Scientist: The target is an FHA domain-containing protein from a candidate division KSB1 bacterium.

Target sequence: MELLLTLKAKLYDGSILTMHAEDTPLTFKTATGKSKIALRNVVSMKNVSHVVTLRENLWANRFEIEIINGGKLIGVPKSPRAIHLCNNGAFYTRGGLQLWEIDWLEVERSHPKNFANC

Starting minibinder: SISRSELEARLREAAQFYIRRLRRLRERGAPESAFIRALNELYREMRAMMVKYRRSNAGRSSGADGEEEAAALLAYLYRILAEVADFILDQ

In silico complex, binder last:
């Protein structure tokens, strides 16, 4: 039975988009080292990037990540830098949904009886 | 929709507006937290402009790979932030 991922994302321009996404294995650097988190295991991600010091990590693209059955963690994405969308229309064919564009996102999982491909 | 160079000009204009605000904060002896808050406002504003640009230009020909353009825009944004922060620290 195939898994369908549906994203609801708010982008920094204020738009809210709902789209289907490929299960992307995301790598983050966290306090305990590198963590690989498949998108299918993500409940939500909130971009908490902000200038912390005037000299270092001024622009770290930091996320607070809520994981199914795993609580929350803070991480900086290492790879990939984008989430690839199903049926990428003209808007996202230019490199996918970039993580730096995302203010927050939520992920829903479903197993439709007659699953159409992503 | 606007061109890449028009976007870059608008990003620079936003940075100049914040440099003037930061200069006034320095003259008043504001704490470091006020400078950091202003930089975070600029960071958010520039990301908003870049998202709007990418959405409005998603179907237009550019001659460049979309991933490469997206990475270049982010690098340009980080360069602007670094220049603004250096302005603050040179005093």
């Amino acid at each position: 039975m195939e898994l369908l991922l549906t994203l609801k994302a708010k982008l920094y321009d204020g738009s809210i988009l709902t789209m289907h996404a490929e299960d992307t294995p995301l790598t983050f650097k966290t306090a305990t080292g590198k963590s690989k988190i498949a998108l299918r295991n993500v409940v939500s991600m909130k971009n908490v990037s902000h200038v912390v010091t005037l000299r270092e990590n001024l622009w770290a693209n930091r996320f607070e990540i809520e994981i199914i059955n795993g609580g929350k963690l803070i991480g900086v994405p290492k790879s990939p830098r984008a989430i690839h969308l199903c049926n990428n229309g003209a808007f996202y064919t230019r490199g996918g949904l970039q993580l730096w564009e995302i203010d927050w996102l939520e992920v829903e999982r479903s197993h439709p009886k007659n699953f159409a491909n992503c | 929709s606007i061109s890449r160079s028009e976007l870059e000009a608008r990003l620079r204009e936003a940075a100049q507006f914040y440099i003037r605000r930061l200069r006034r904060l320095r003259e008043r002896g504001a704490p470091e937290s006020a400078f950091i808050r202003a930089l975070n406002e600029l960071y958010r504003e520039m990301r908003a402009m870049m998202v709007k640009y990418r959405r409005s230009n998603a179907g237009r020909s550019s001659g460049a790979d979309g991933e490469e353009e997206a990475a270049a825009l982010l690098a340009y944004l980080y360069r602007i932030l670094a220049e603004v922060a250096d302005f603050i620290l040179d005093q």

All the structures and binding effects discussed here are computed predictions, not measurements.

Is predicted binding gained or reduced with Y78Q/L81K in the binder?

Colleague: Neither; it's about unchanged. Both helix 3 positions start out against the target's W59. Glutamine at 78 keeps that packing but loses the tyrosine's hydrogen bond to the W59 backbone. Lysine at 81 still touches W59, and adds packing and a backbone hydrogen bond with target L58. The gain may offset the loss. The starting sequence remains the working design.

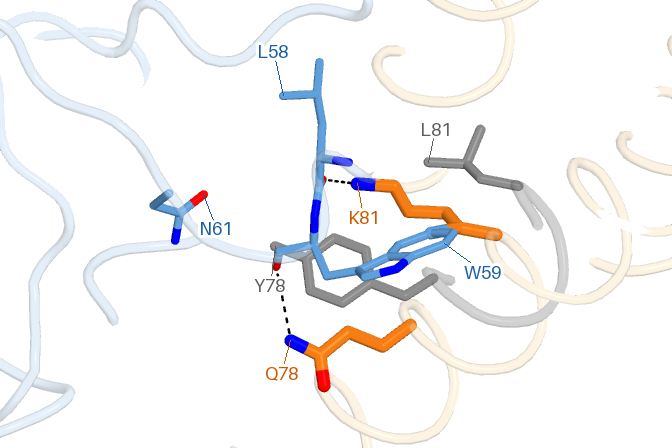
Y78Q/L81K beside target L58, W59 and N61, with old side chains in gray, new ones in orange and target residues in blue. Throughout, dashed lines are the polar contacts of just the one model drawn; the description keeps to bonds found in a majority of the models.

Scientist: Is L39G/R55Q expected to be favourable or unfavourable for binding?

Colleague: Very unfavourable. On helix 2, binder L39 rests against target V51, while binder R55 forms a salt bridge with target D13, hydrogen-bonds to S15 and touches F91. The variant cannot be placed reliably on the target, so its contacts are unknown. Glycine removes a hydrophobic side chain and tends to destabilise helices, and glutamine removes a charge. Either could be responsible, and neither is kept.

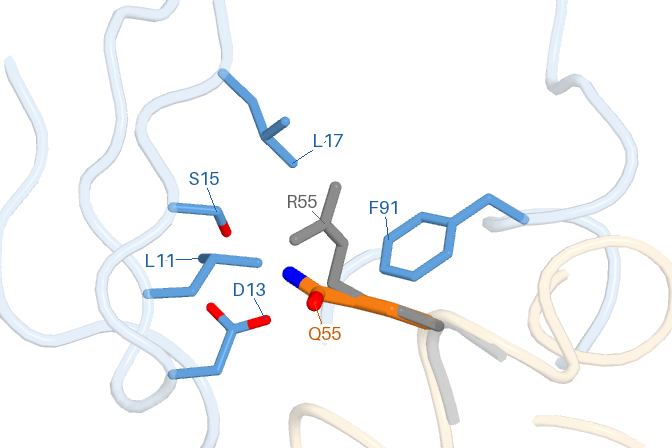
R55Q, with the variant overlaid on the earlier design's pose, near target L11, D13, S15, L17 and F91.

Scientist: Suppose Y43N/R47L were present. Would this become a poorer binder?

Colleague: No, a better one is predicted. In helix 2, Y43 lies against target S49 and W59 and hydrogen-bonds to the W59 backbone, whereas asparagine only grazes W59. At 47, leucine gives up arginine's hydrogen bond to target Y12 but packs against both Y12 and W100. A nonpolar side chain may suit those aromatic rings, though the edits come together and neither can take the credit alone. Both enter the working design.

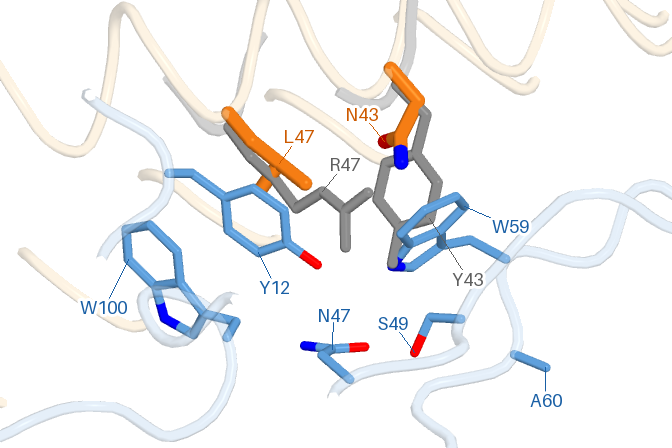
Y43N/R47L with target Y12, N47, S49, W59, A60 and W100.

Scientist: Is the I36V/L47R variant predicted to bind more strongly?

Colleague: No, it appears comparable. Valine at 36, in helix 2, keeps the contact with target V51 and adds T53. The restored arginine still touches target Y12, and trades packing against W100 for hydrogen bonds to N61 and the W100 backbone. Position 47 therefore seems able to use polar or nonpolar contacts, though the valine could be masking a difference. The working design keeps I36 and L47.

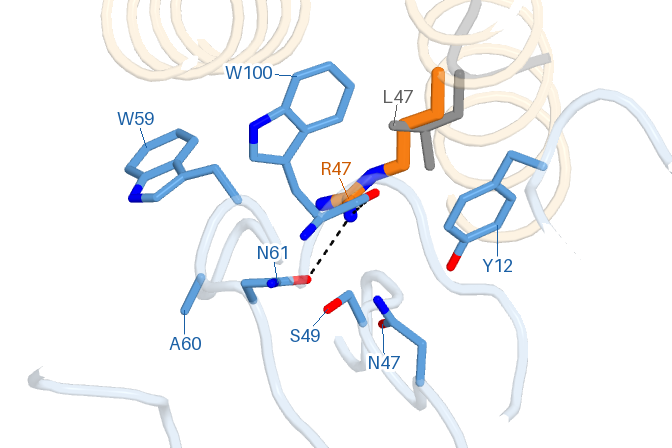
L47R among target Y12, N47, S49, W59, A60, N61 and W100.

Scientist: Up, down or flat: how does V51Y/K52A affect modelled binding?

Colleague: Sharply down, so the pair is dropped. The binder's V51, in helix 2, nestles among target L11, Y12, D13 and E101, while its neighbour K52 only brushes D13. There is no dependable structure of the variant complex. Tyrosine may be too bulky for the valine's niche, but losing a positive charge near the aspartate could also contribute.

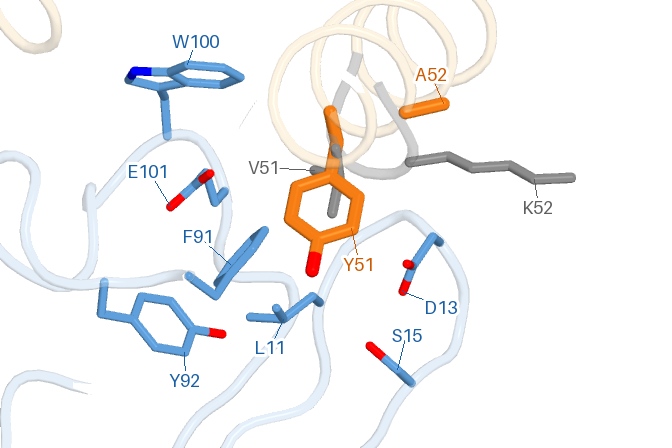
V51Y/K52A with target L11, D13, S15, F91, Y92, W100 and E101.

Scientist: Does R54Y favour binding or disfavour it?

Colleague: It disfavours it in the prediction. This helix 2 arginine lies against target W100 and E101, forms a salt bridge with E101 and hydrogen-bonds to the G96 backbone. Tyrosine keeps the packing, reaches target Q98 and makes hydrogen bonds with R94. However, both of the arginine's polar links disappear, as does the bridge from binder R55 to target D13. The new contacts apparently cannot repay those losses, and R54 stays.

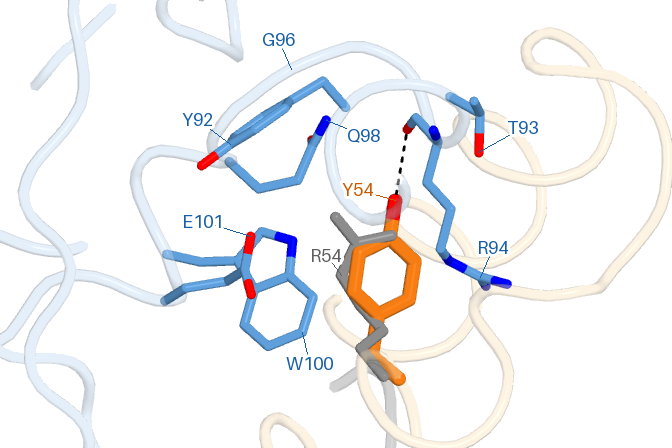
R54Y near target Y92, T93, R94, G96, Q98, W100 and E101.

Scientist: Is computed binding gained or reduced with R54L?

Colleague: Greatly reduced. Leucine still packs against target W100 and E101, but its side chain can neither pair with the glutamate's charge nor donate a hydrogen bond to G96. Since this is a single edit, it suggests that hydrophobic contact alone is not enough here. It is not adopted.

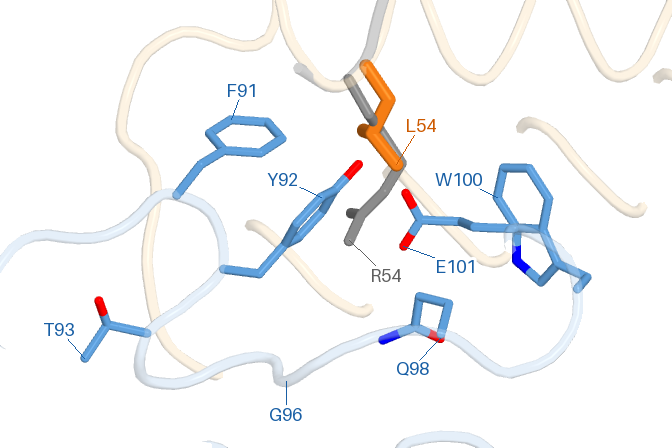
R54L beside target F91, Y92, T93, G96, Q98, W100 and E101.

Scientist: Would you call R54H/A70G favourable or unfavourable for predicted binding?

Colleague: Unfavourable. Histidine, shorter than arginine and usually uncharged, touches target W100 but loses the links to E101 and G96. In helix 3, A70 sits against target Q98, whereas glycine merely skims W100. The binder picks up some packing elsewhere, including more on W100. The missing salt bridge is a plausible cause, though glycine may also loosen the helix. Both edits are set aside.

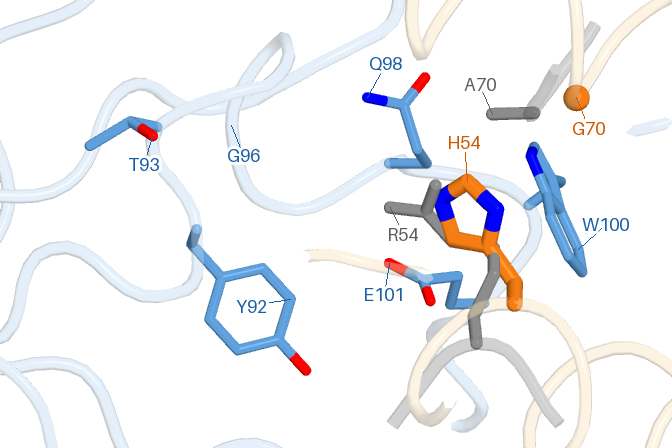
R54H/A70G with target Y92, T93, G96, Q98, W100 and E101.

Scientist: Suppose the binder carried R54H/G63A. Would it bind more poorly?

Colleague: Yes, that is the prediction. Histidine again retains only the packing against target W100. Position 63 is in a binder loop at the fringe of the interface, where glycine grazes target R94 and alanine grazes R94 and G95. With so little changing there, the shared R54H is the likelier cause in both trials. The working design is unchanged.

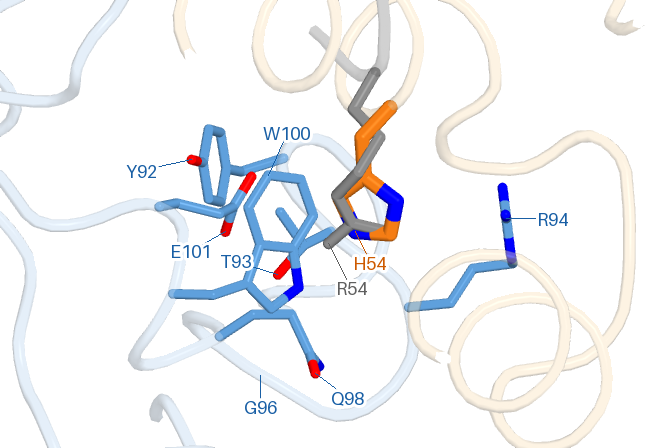
R54H near target Y92, T93, R94, G96, Q98, W100 and E101.

Scientist: Is the A82N variant predicted to bind the target more strongly?

Colleague: No, it looks much the same. In the working design, this helix 3 alanine has no consistent contact with the target. Asparagine reaches target N57 and hydrogen-bonds to W59. A polar group must shed water to make such a bond, which may leave little net benefit. Alanine is retained.

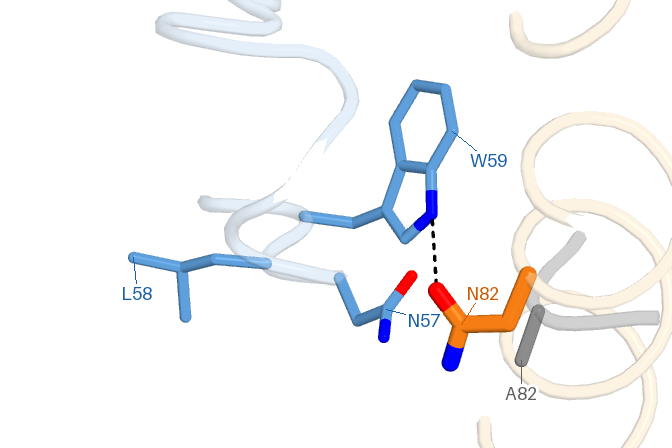
A82N beside target N57, L58 and W59.

Scientist: Does K52T send predicted binding up or down, or leave it flat?

Colleague: Flat. Lysine and threonine both make only glancing contact with target D13, so the charge at this helix 2 position seems to contribute little. That points toward the tyrosine as the trouble in V51Y/K52A, without proving it, since threonine is not alanine. K52 stays.

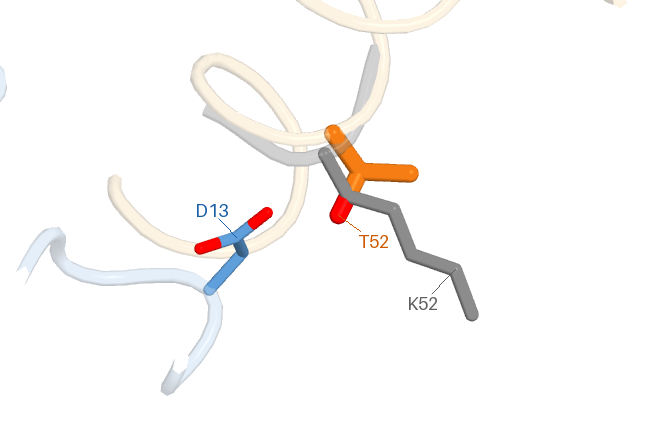
K52T next to target D13.

Scientist: Does L81M favour or disfavour binding in the model?

Colleague: Neither, it seems. Leucine in helix 3 now only just reaches target W59, and the longer, more flexible methionine settles against it. Binder L73 also gains contact with target W100. This extra packing brings no clear advantage, so the edit is not carried forward.

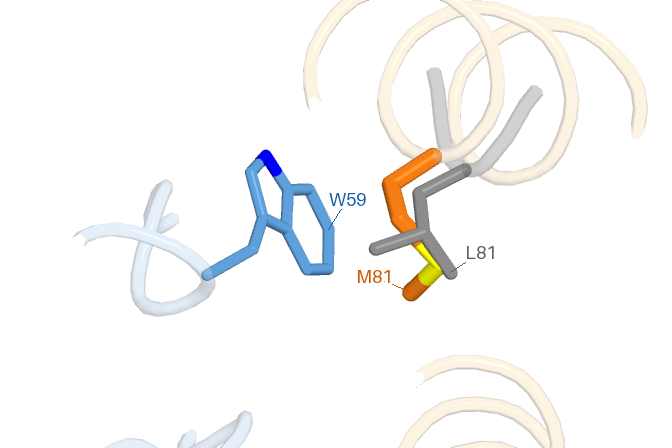
L81M next to target W59.

Scientist: With I36V/R54H, is binding expected to be gained or reduced?

Colleague: Reduced, by a wide margin. Position 36 shifts from target V51 to T53 and L54. Histidine touches target W100 and E101, but without the salt bridge or the hydrogen bond to G96. The drop is larger than in the other histidine variants, although I36V also appears in a neutral pair, and the contacts do not clearly explain why. Neither edit is kept.

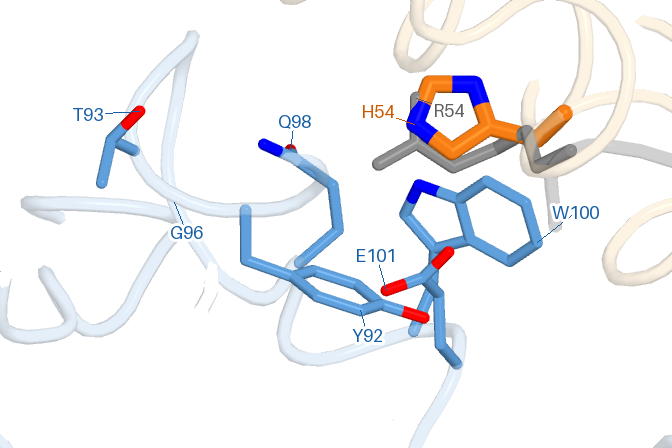
R54H among target Y92, T93, G96, Q98, W100 and E101.

Scientist: Is Y78I favourable or unfavourable for binding?

Colleague: Favourable, according to the prediction. Both side chains pack against target W59 from helix 3, so the contact changes lie elsewhere. Binder E32 gains a salt bridge with target R55, binder L73 meets target W100, and binder L81 meets target V51. Meanwhile binder N40 and R44 lose packing against target H50 and Y12, respectively. Perhaps the smaller, nonpolar isoleucine lets the helices seat themselves better. Y78I joins the working design.

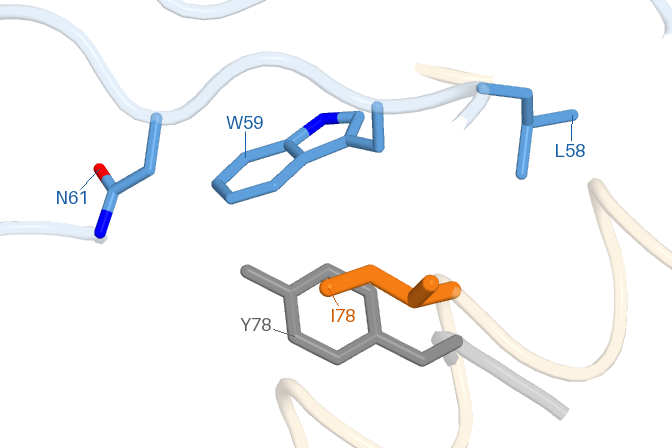
Y78I with target L58, W59 and N61.

Scientist: Suppose L39R were added. Would that make a poorer binder?

Colleague: Yes, a poorer one as modelled. Arginine preserves this helix 2 position's contact with target V51, adds L54, and hydrogen-bonds to the backbone of T53, L54 and E56. Yet the bridge from binder E32 to target R55 is lost, along with packing of binder L81 on target V51 and binder V51 on target Y12. Those losses, and the cost of placing a charge among hydrophobic residues, may outweigh the new bonds. Leucine stays.

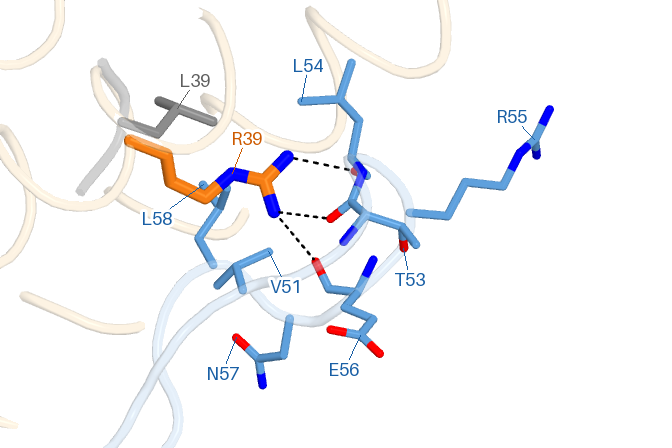
L39R beside target V51, T53, L54, R55, E56, N57 and L58.

Scientist: Is the L74T variant predicted to bind more strongly?

Colleague: No, it appears to bind more weakly. From helix 3, L74 touches both target W59 and W100. Threonine keeps W59 but replaces the W100 packing with a hydrogen bond. Binder A70 also loses its backbone hydrogen bond to W100, and binder L73 loses its contact there. A small polar residue probably fills the space between the tryptophans less well, and the edit is left out.

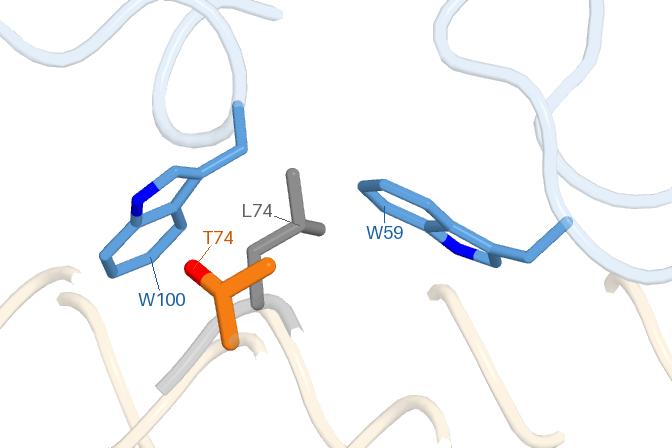
L74T with target W59 and W100.

Scientist: Which design comes out best overall?

Colleague: The one carrying Y43N/R47L/Y78I. It is predicted to bind better than the starting design, and its interface is modelled with confidence.

Final sequence: SISRSELEARLREAAQFYIRRLRRLRERGAPESAFIRALNELNREMLAMMVKYRRSNAGRSSGADGEEEAAALLAYLIRILAEVADFILDQ

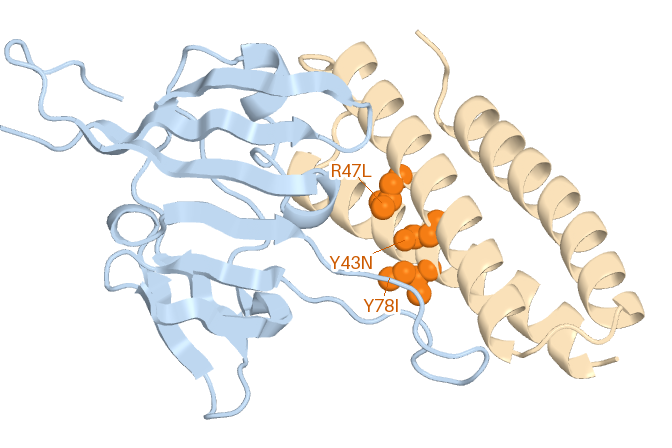
The whole final complex, with the target in pale blue, the binder in pale orange and the side chains that differ from the start as orange spheres.

Scientist: What does this target want from a binder?

Colleague: The predictions most clearly favour arginine at binder position 54, where it pairs with target E101, hydrogen-bonds to G96 and lies against W100. They also favour aliphatic side chains on the hydrophobic patches: binder L74 across target W59 and W100, binder I78 on W59, and binder L39 on target V51. The binder's N43 and L47 are favoured as a pair. Its compact V51 and its R55, which bridges to target D13, look worth preserving, though that evidence comes from double edits.

The changes to avoid are tyrosine, leucine or histidine at binder position 54, arginine at 39, threonine at 74, and probably glycine at 39 or a bulky ring at 51. Binder positions 52, 81 and 82 tolerate the substitutions tried. Extra hydrogen bonds alone do not improve predicted binding here, so keeping the salt bridges and nonpolar packing comes first.